# Nanobody substitutions against a glyoxalase-family protein

This site poses a problem of mixed chemistry: nonpolar helix side chains sit among acidic and basic residues, beside glycine-containing loops that offer mostly backbone. A binder must cover the nonpolar surface without leaving polar groups buried and unpaired.

The target is a glyoxalase/fosfomycin resistance/dioxygenase domain-containing protein from Brevibacterium casei, and the binder is a 117-residue nanobody. All structures and changes in binding described here are computed, not measured.

Target sequence: MPVSPHVFISGGQCAAAFERYRDILGGDLTIALAKDAPPEARMPGAPEDSVMHAELDLGDSRIMGADDPTGTGDAMTGVALFYAAPDPEVAKRIFDVLAEGGEVQMPFAPTFWSAGFGACIDQFGVPWMIDTTQEPAPQ

Starting nanobody: QVQLQESGGGLVQAGGSLRLSCKASGISSSNNHMTWYRQAPGKERELVALILNRDLADTVDSVKGRFTISRDNVQNTVYLEMNNLKPEDTAVYYCNAHDTATREDYWGQGTQVTVSS

Folding the sequences together gives this model.
């Protein structure tokens, strides 16, 4: 298995976040709630409907997460989830829907090295970098 | 084996309507992004409408309010409803399926739309 990112989502929003990511990126989503886990596997004091494990399987990669059990809600800094789409207009749409309710760090636009690139923090506090794999046509 | 088949093109007068269909076989209806592209003579292929996984749909500005993309997951078919057609909409329309698990792209053979003034 390749190295996979694991994120902690604050405010009990892990299920909503991962359902959103599936609606945007596709893949197979698995969610395990505290109430559905064996008693010996549960975090003490976790709400019954808290997400103990979420996994979005995108084929060659996956994103994992859980509800933040501490409630501190520390910001995710110095990291980002990276996704690239083949067409810059598809990439733009993915960027825009991820950025809804969040914060744009770098507006999606062509760069000297990419047909379209942008960075944002989504409404769940997860940082994203969205790129395009289609290379610009030679001039 | 994945196959995409477009249908519903034809000749229509300006202001008229057409409904394009793209029937997919051999691809999961739940793990793909579907797009419609068009290519007019002498022009590059351009994206017209997209639908991400589930129901996240959009159209480019030039057709916004006139074209609508939708899908029927039971029939594994994507539609492009085109209303208030203009001569500049004349093109061959192609559907594309991007399998989000394998990251492969599949293309249909295209269907001609001709809008007369």

Residues are numbered sequentially along each chain, not by an antibody scheme. Substitutions are always in the binder, and each mutant is built on and compared with the baseline, the best design so far.

## The binder's loops and the turn at target Gly26

The first mutant combines Asn32Ser, His33Tyr, Asn53Ser and His98Tyr. In CDR1, Asn32 has no steady contact, and His33 hydrogen-bonds to the backbone of target Ile24. Asn53 in CDR2 bonds to the backbone of target Arg22 and touches Asp23 and Gly26, while His98 in CDR3 rests on target Pro86. The set is predicted to help binding and becomes the baseline.

Tyr33 now bonds to target Tyr83 and covers Val90 and Ile94. Ser53 bonds to the target's Gly26 backbone, Tyr98 keeps the proline contact, and Ser32 remains unengaged. Binder framework residues Leu47 and Val60 also reach target Asp87 and Glu89, respectively. Larger rings plausibly suit this nonpolar surface, but no single substitution can be credited.

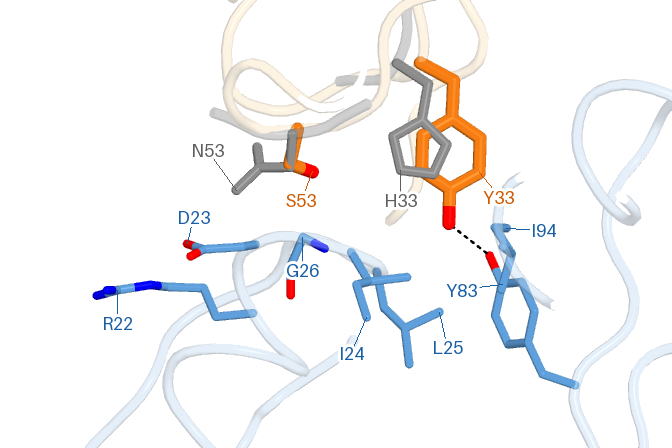
His33Tyr and Asn53Ser near target Arg22 to Gly26, Tyr83 and Ile94, with old side chains gray, new ones orange and target residues blue. Dashes in these pictures mark polar contacts in a single prediction; a bond that most other predictions lack is treated as absent in the text.

Thr100Asn replaces a CDR3 residue that only grazes target Leu25, Gly26, Gly27 and Leu58. Computationally, this mutant binds less favorably than the baseline, and Thr100 stays. Asn100 hydrogen-bonds to target Tyr83 and the Leu25 backbone, but binder Leu47, Leu50 and Val60 lose contacts with target Asp87 and Glu89. The new bonds may come at the cost of fit elsewhere.

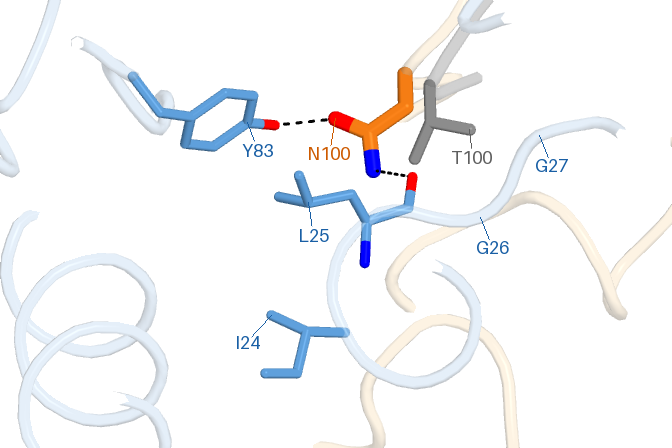
Thr100Asn beside target Ile24 to Gly27 and Tyr83.

Ser53Asn restores the original residue in place of the serine bonded to the target's Gly26 backbone. Predicted affinity holds steady, and Ser53 is retained. The asparagine touches Gly26 without that bond, suggesting that either small polar residue is acceptable here.

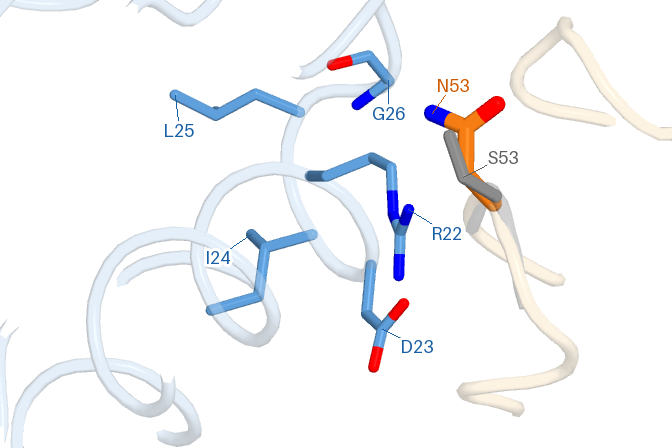
Ser53Asn beside target Arg22 to Gly26.

## CDR3 and the loop around target Asp60

Ala101Leu enlarges a CDR3 side chain that lightly brushes target Leu58, Gly59 and Asp60. The result is a computed gain in affinity, and Leu101 enters the baseline. The leucine lies against target Leu58 and Gly59, while binder Tyr33 and Thr100 gain bonds to the backbone of target Ile24 and Leu25, respectively. It probably covers nonpolar surface that alanine is too short to reach.

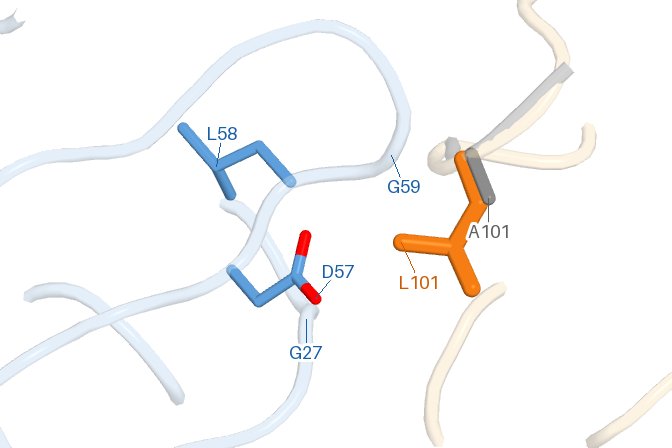
Ala101Leu with target Gly27, Asp57, Leu58 and Gly59.

Arg103Tyr removes the CDR3 arginine that forms a salt bridge with target Asp60. In the model it appears to hurt binding, so Arg103 remains. The tyrosine contacts target Asp60 and bonds to the Leu58 backbone, but these neutral interactions apparently do not replace the charge pair.

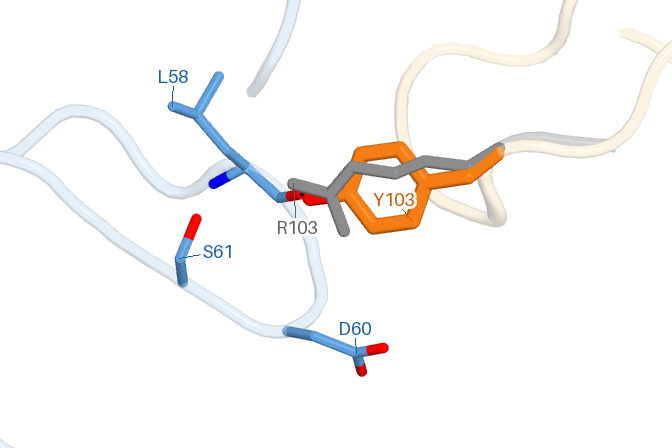
Arg103Tyr with target Leu58, Asp60 and Ser61.

Ser53Asn, Ala57Glu, Leu101Ala and Asp105Asn are introduced together. Beforehand, Ser53 bonds to the target's Gly26 backbone, the Ala57 backbone bonds to target Arg93, Leu101 covers target Leu58 and Gly59, and Asp105 has no steady partner. Computed binding is far less favorable than the baseline's, and the set is dropped.

Asn53 bonds to the target's Arg22 backbone and touches Asp23, Glu57 keeps the backbone bond, and Asn105 skims target Pro86. Ala101 returns to marginal contact. Undoing the leucine gain probably contributes, though the contacts do not clearly explain so large a loss.

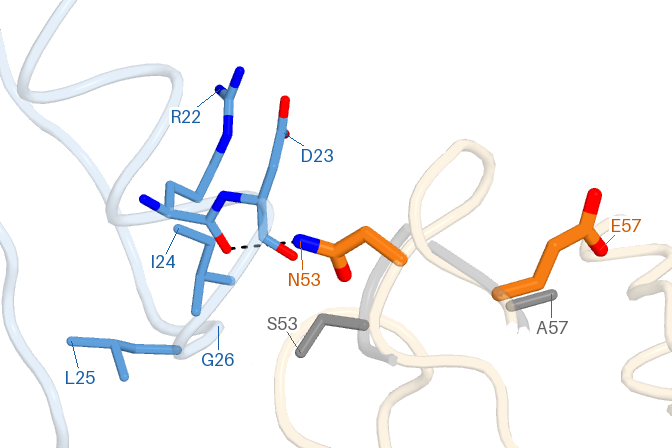
Ser53Asn and Ala57Glu, with target Arg22 to Gly26 drawn.

## The target's helices and Pro86

Ala57Ser alters the CDR2 residue whose backbone bonds to target Arg93. It seems to leave predicted affinity unchanged, and Ala57 is kept. The bond persists, as expected of a main-chain interaction, and binder Arg54 adds a backbone bond to target Asp23 without evident benefit.

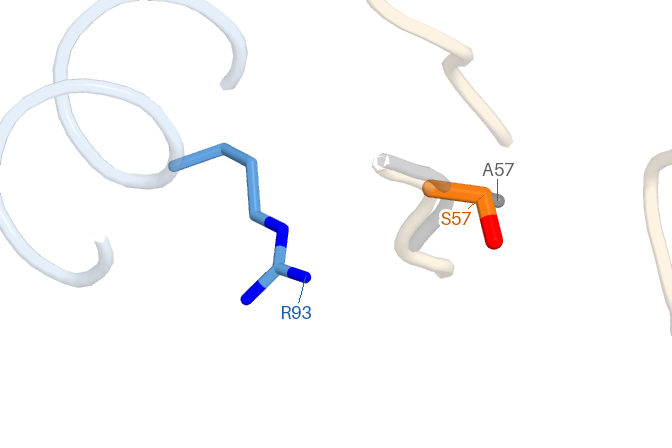
Ala57Ser beside target Arg93.

Tyr98Val exchanges the ring resting on target Pro86 for a short, branched side chain. The calculation shows a large loss in affinity, so Tyr98 stays. No reliable bound structure emerges from which to read contacts. Aromatic rings stack well against proline, and valine presumably cannot supply that flat surface.

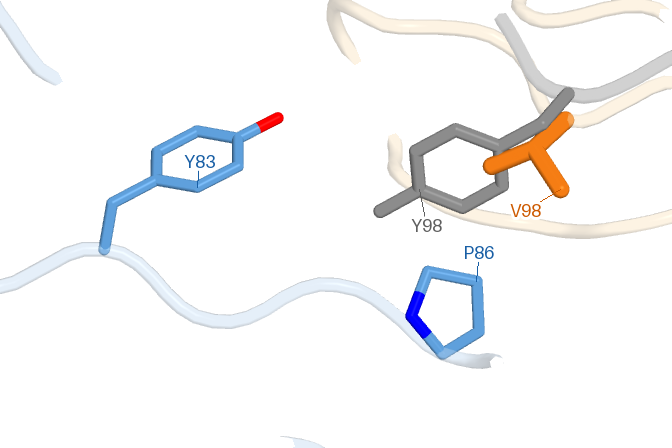
Tyr98Val with target Tyr83 and Pro86.

Leu50Glu, Leu56Val, Ala57Glu and Asp58Gln together alter CDR2. Leu50 lies on target Glu89, Val90 and Arg93, and Leu56 on target Ile24 and Val97. Binder Ala57 and Asp58 both contact target Arg93. The combination is predicted to hurt binding severely and is not adopted. The model cannot place this mutant with confidence. A carboxylate near target Val90 and Glu89 could be costly, but the four effects cannot be separated.

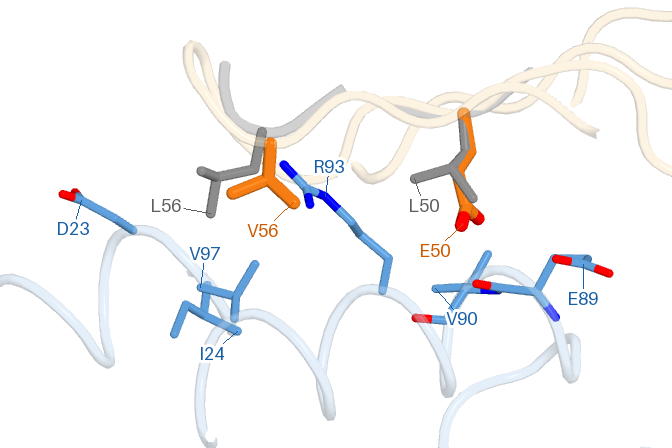
Leu50Glu and Leu56Val overlaid on the baseline pose, with target Asp23, Ile24, Glu89, Val90, Arg93 and Val97.

Tyr98Ala cuts the side chain on target Pro86 down to a methyl group. Computationally, it binds much less favorably than the baseline, which is retained. Alanine still touches the proline, but binder Asn31 and Tyr33 lose their bonds to the backbone of target Gly27 and Ile24, and binder Leu47 leaves target Asp87. Together with the valine result, this suggests that the ring helps seat the wider interface.

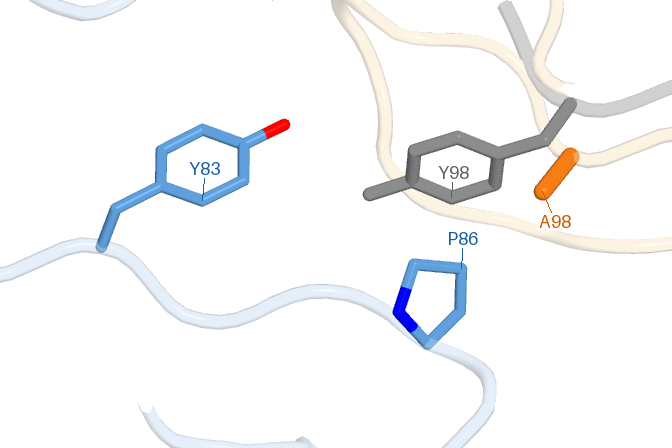
Tyr98Ala with target Tyr83 and Pro86.

Leu56Ile moves the branch point of the CDR2 side chain touching target Ile24 and Val97. Modelled affinity rises, and Ile56 joins the baseline. Isoleucine keeps both contacts and adds target Asp23 and Arg93, although binder Leu52 leaves Arg93. Binder Ser53 gains bonds to the target's Arg22 and Asp23 backbone, and Tyr33 reaches target Leu25. Since the two residues are isomers, a better fit between the helices is the likely cause.

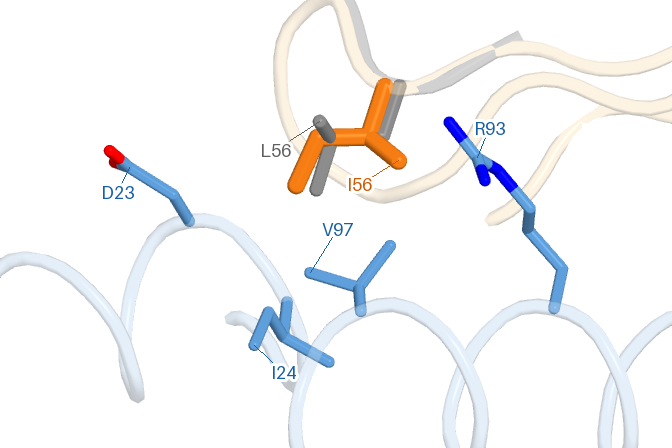
Leu56Ile among target Asp23, Ile24, Arg93 and Val97.

## The aromatic positions and their neighbors

Tyr98Phe removes the hydroxyl from the ring on target Pro86. Predicted affinity is essentially unchanged, and the baseline keeps tyrosine. Phenylalanine preserves the proline contact, while binder Arg103 gains a bond to the target's Ala84 backbone and Thr100 loses its bond to target Leu25. The ring appears to matter more than the hydroxyl.

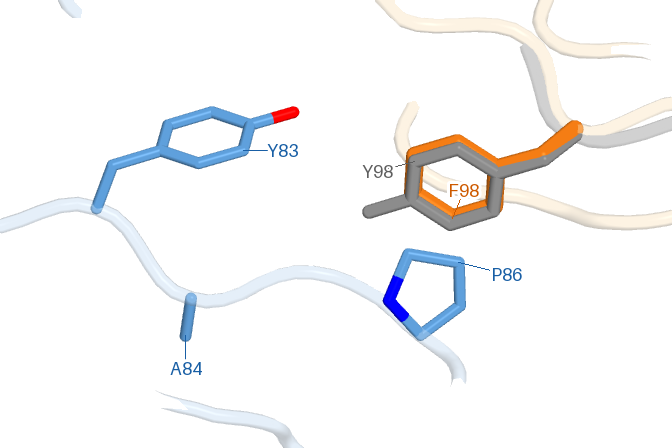
Tyr98Phe with target Tyr83, Ala84 and Pro86.

Tyr33Trp enlarges a ring that bonds to target Tyr83 and the Ile24 backbone while touching Leu25, Pro86, Val90 and Ile94. It seems to make little difference to modelled binding, and Tyr33 stays. Tryptophan keeps the backbone bond and contacts target Leu25, Tyr83, Ala85, Val90 and Ile94. Binder Leu52 loses target Ile24 and Ile94, and Leu47 loses target Asp87, which may offset the larger ring's coverage.

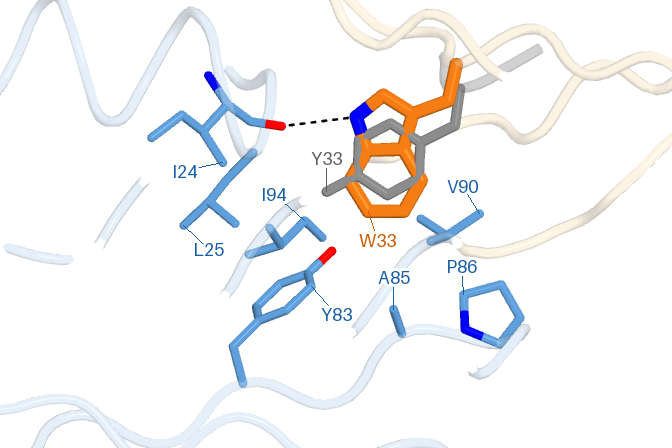
Tyr33Trp among target Ile24, Leu25, Tyr83, Ala85, Pro86, Val90 and Ile94.

Tyr33Lys, Leu50Asn, Ser53Tyr and Ile56Phe form another mutant. Tyr33, Leu50 and Ile56 cover the target's helices, including Val90, Ile94 and Val97, while Ser53 bonds to the backbone of target Arg22, Asp23 and Gly26. Computed binding compares very unfavorably with the baseline, and none is carried forward. The binding geometry is uncertain. Polar groups on nonpolar surface and bulky rings in close-fitting positions are both possible causes.

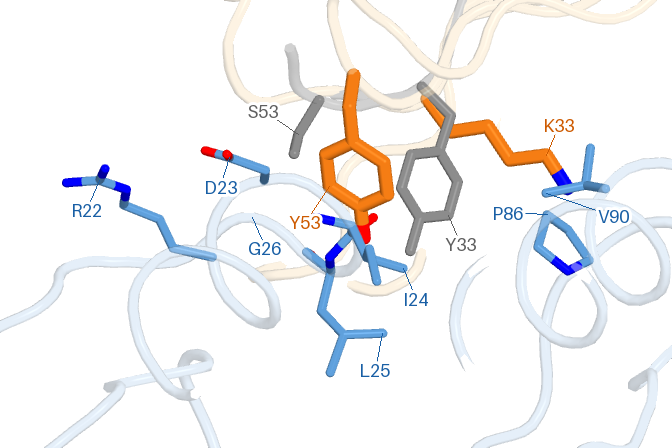
Ser53Tyr and Tyr33Lys overlaid on the baseline pose, with target Arg22 to Gly26, Pro86 and Val90.

Asn31Ser, Leu50Tyr, Tyr98Gly and Arg103Phe span all three CDRs. Asn31 bonds to the target's Gly27 backbone, Leu50 lies on target Glu89, Val90 and Arg93, and Tyr98 rests on target Pro86. Arg103 pairs with target Asp60 and bonds to Ser61. Predicted affinity falls sharply, no dependable pose is found, and the baseline stands. Removing both the ring at 98 and the charge at 103 fits the earlier losses, but individual contributions remain unresolved.

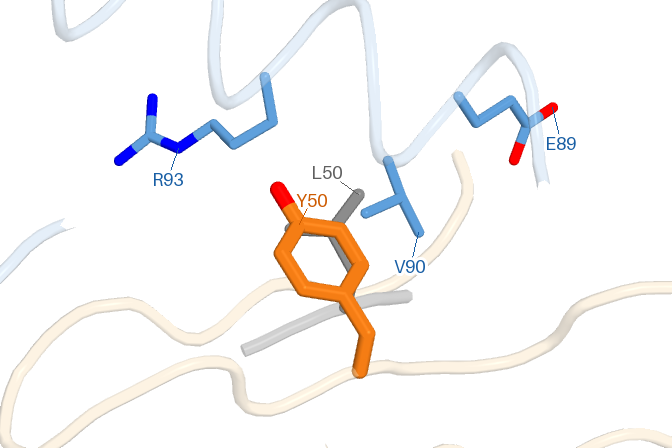
Leu50Tyr with target Glu89, Val90 and Arg93.

## The resulting interface

The best design carries Asn32Ser, His33Tyr, Asn53Ser, Leu56Ile, His98Tyr and Ala101Leu. It is predicted to bind far better than the starting nanobody, with moderate confidence in the modelled interface.

Final nanobody: QVQLQESGGGLVQAGGSLRLSCKASGISSSNSYMTWYRQAPGKERELVALILSRDIADTVDSVKGRFTISRDNVQNTVYLEMNNLKPEDTAVYYCNAYDTLTREDYWGQGTQVTVSS

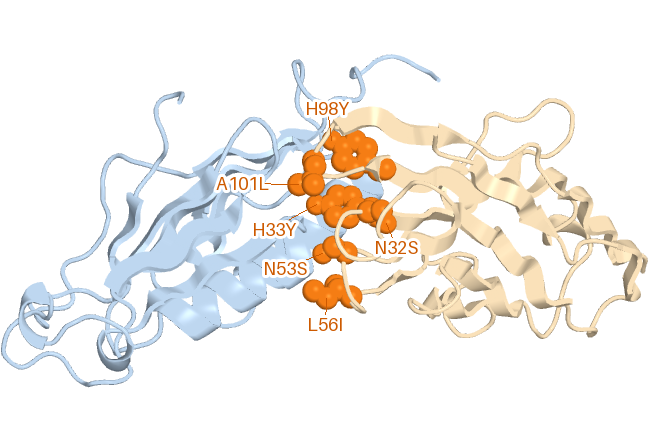
The final complex, with the target pale blue, the binder pale orange and side chains that differ from the start as orange spheres.

## What the target wants from a binder

The predictions favor aromatic residues at two binder positions: tyrosine or phenylalanine at 98, against target Pro86, and tyrosine or tryptophan at 33, over target Val90 and Ile94. They also favor isoleucine at 56, between the helices, leucine at 101, against target Leu58 and Gly59, and arginine at 103, opposite target Asp60.

Serine or asparagine is tolerated at binder position 53, and alanine or serine at 57. Leucine is the cautious choice at 50, although its replacements appear only in combinations.

The predictions argue against small aliphatic residues at 98, asparagine in place of Thr100, and giving up the salt bridge at 103. Extra hydrogen bonds alone do not reliably improve predicted binding, particularly when packing is lost elsewhere.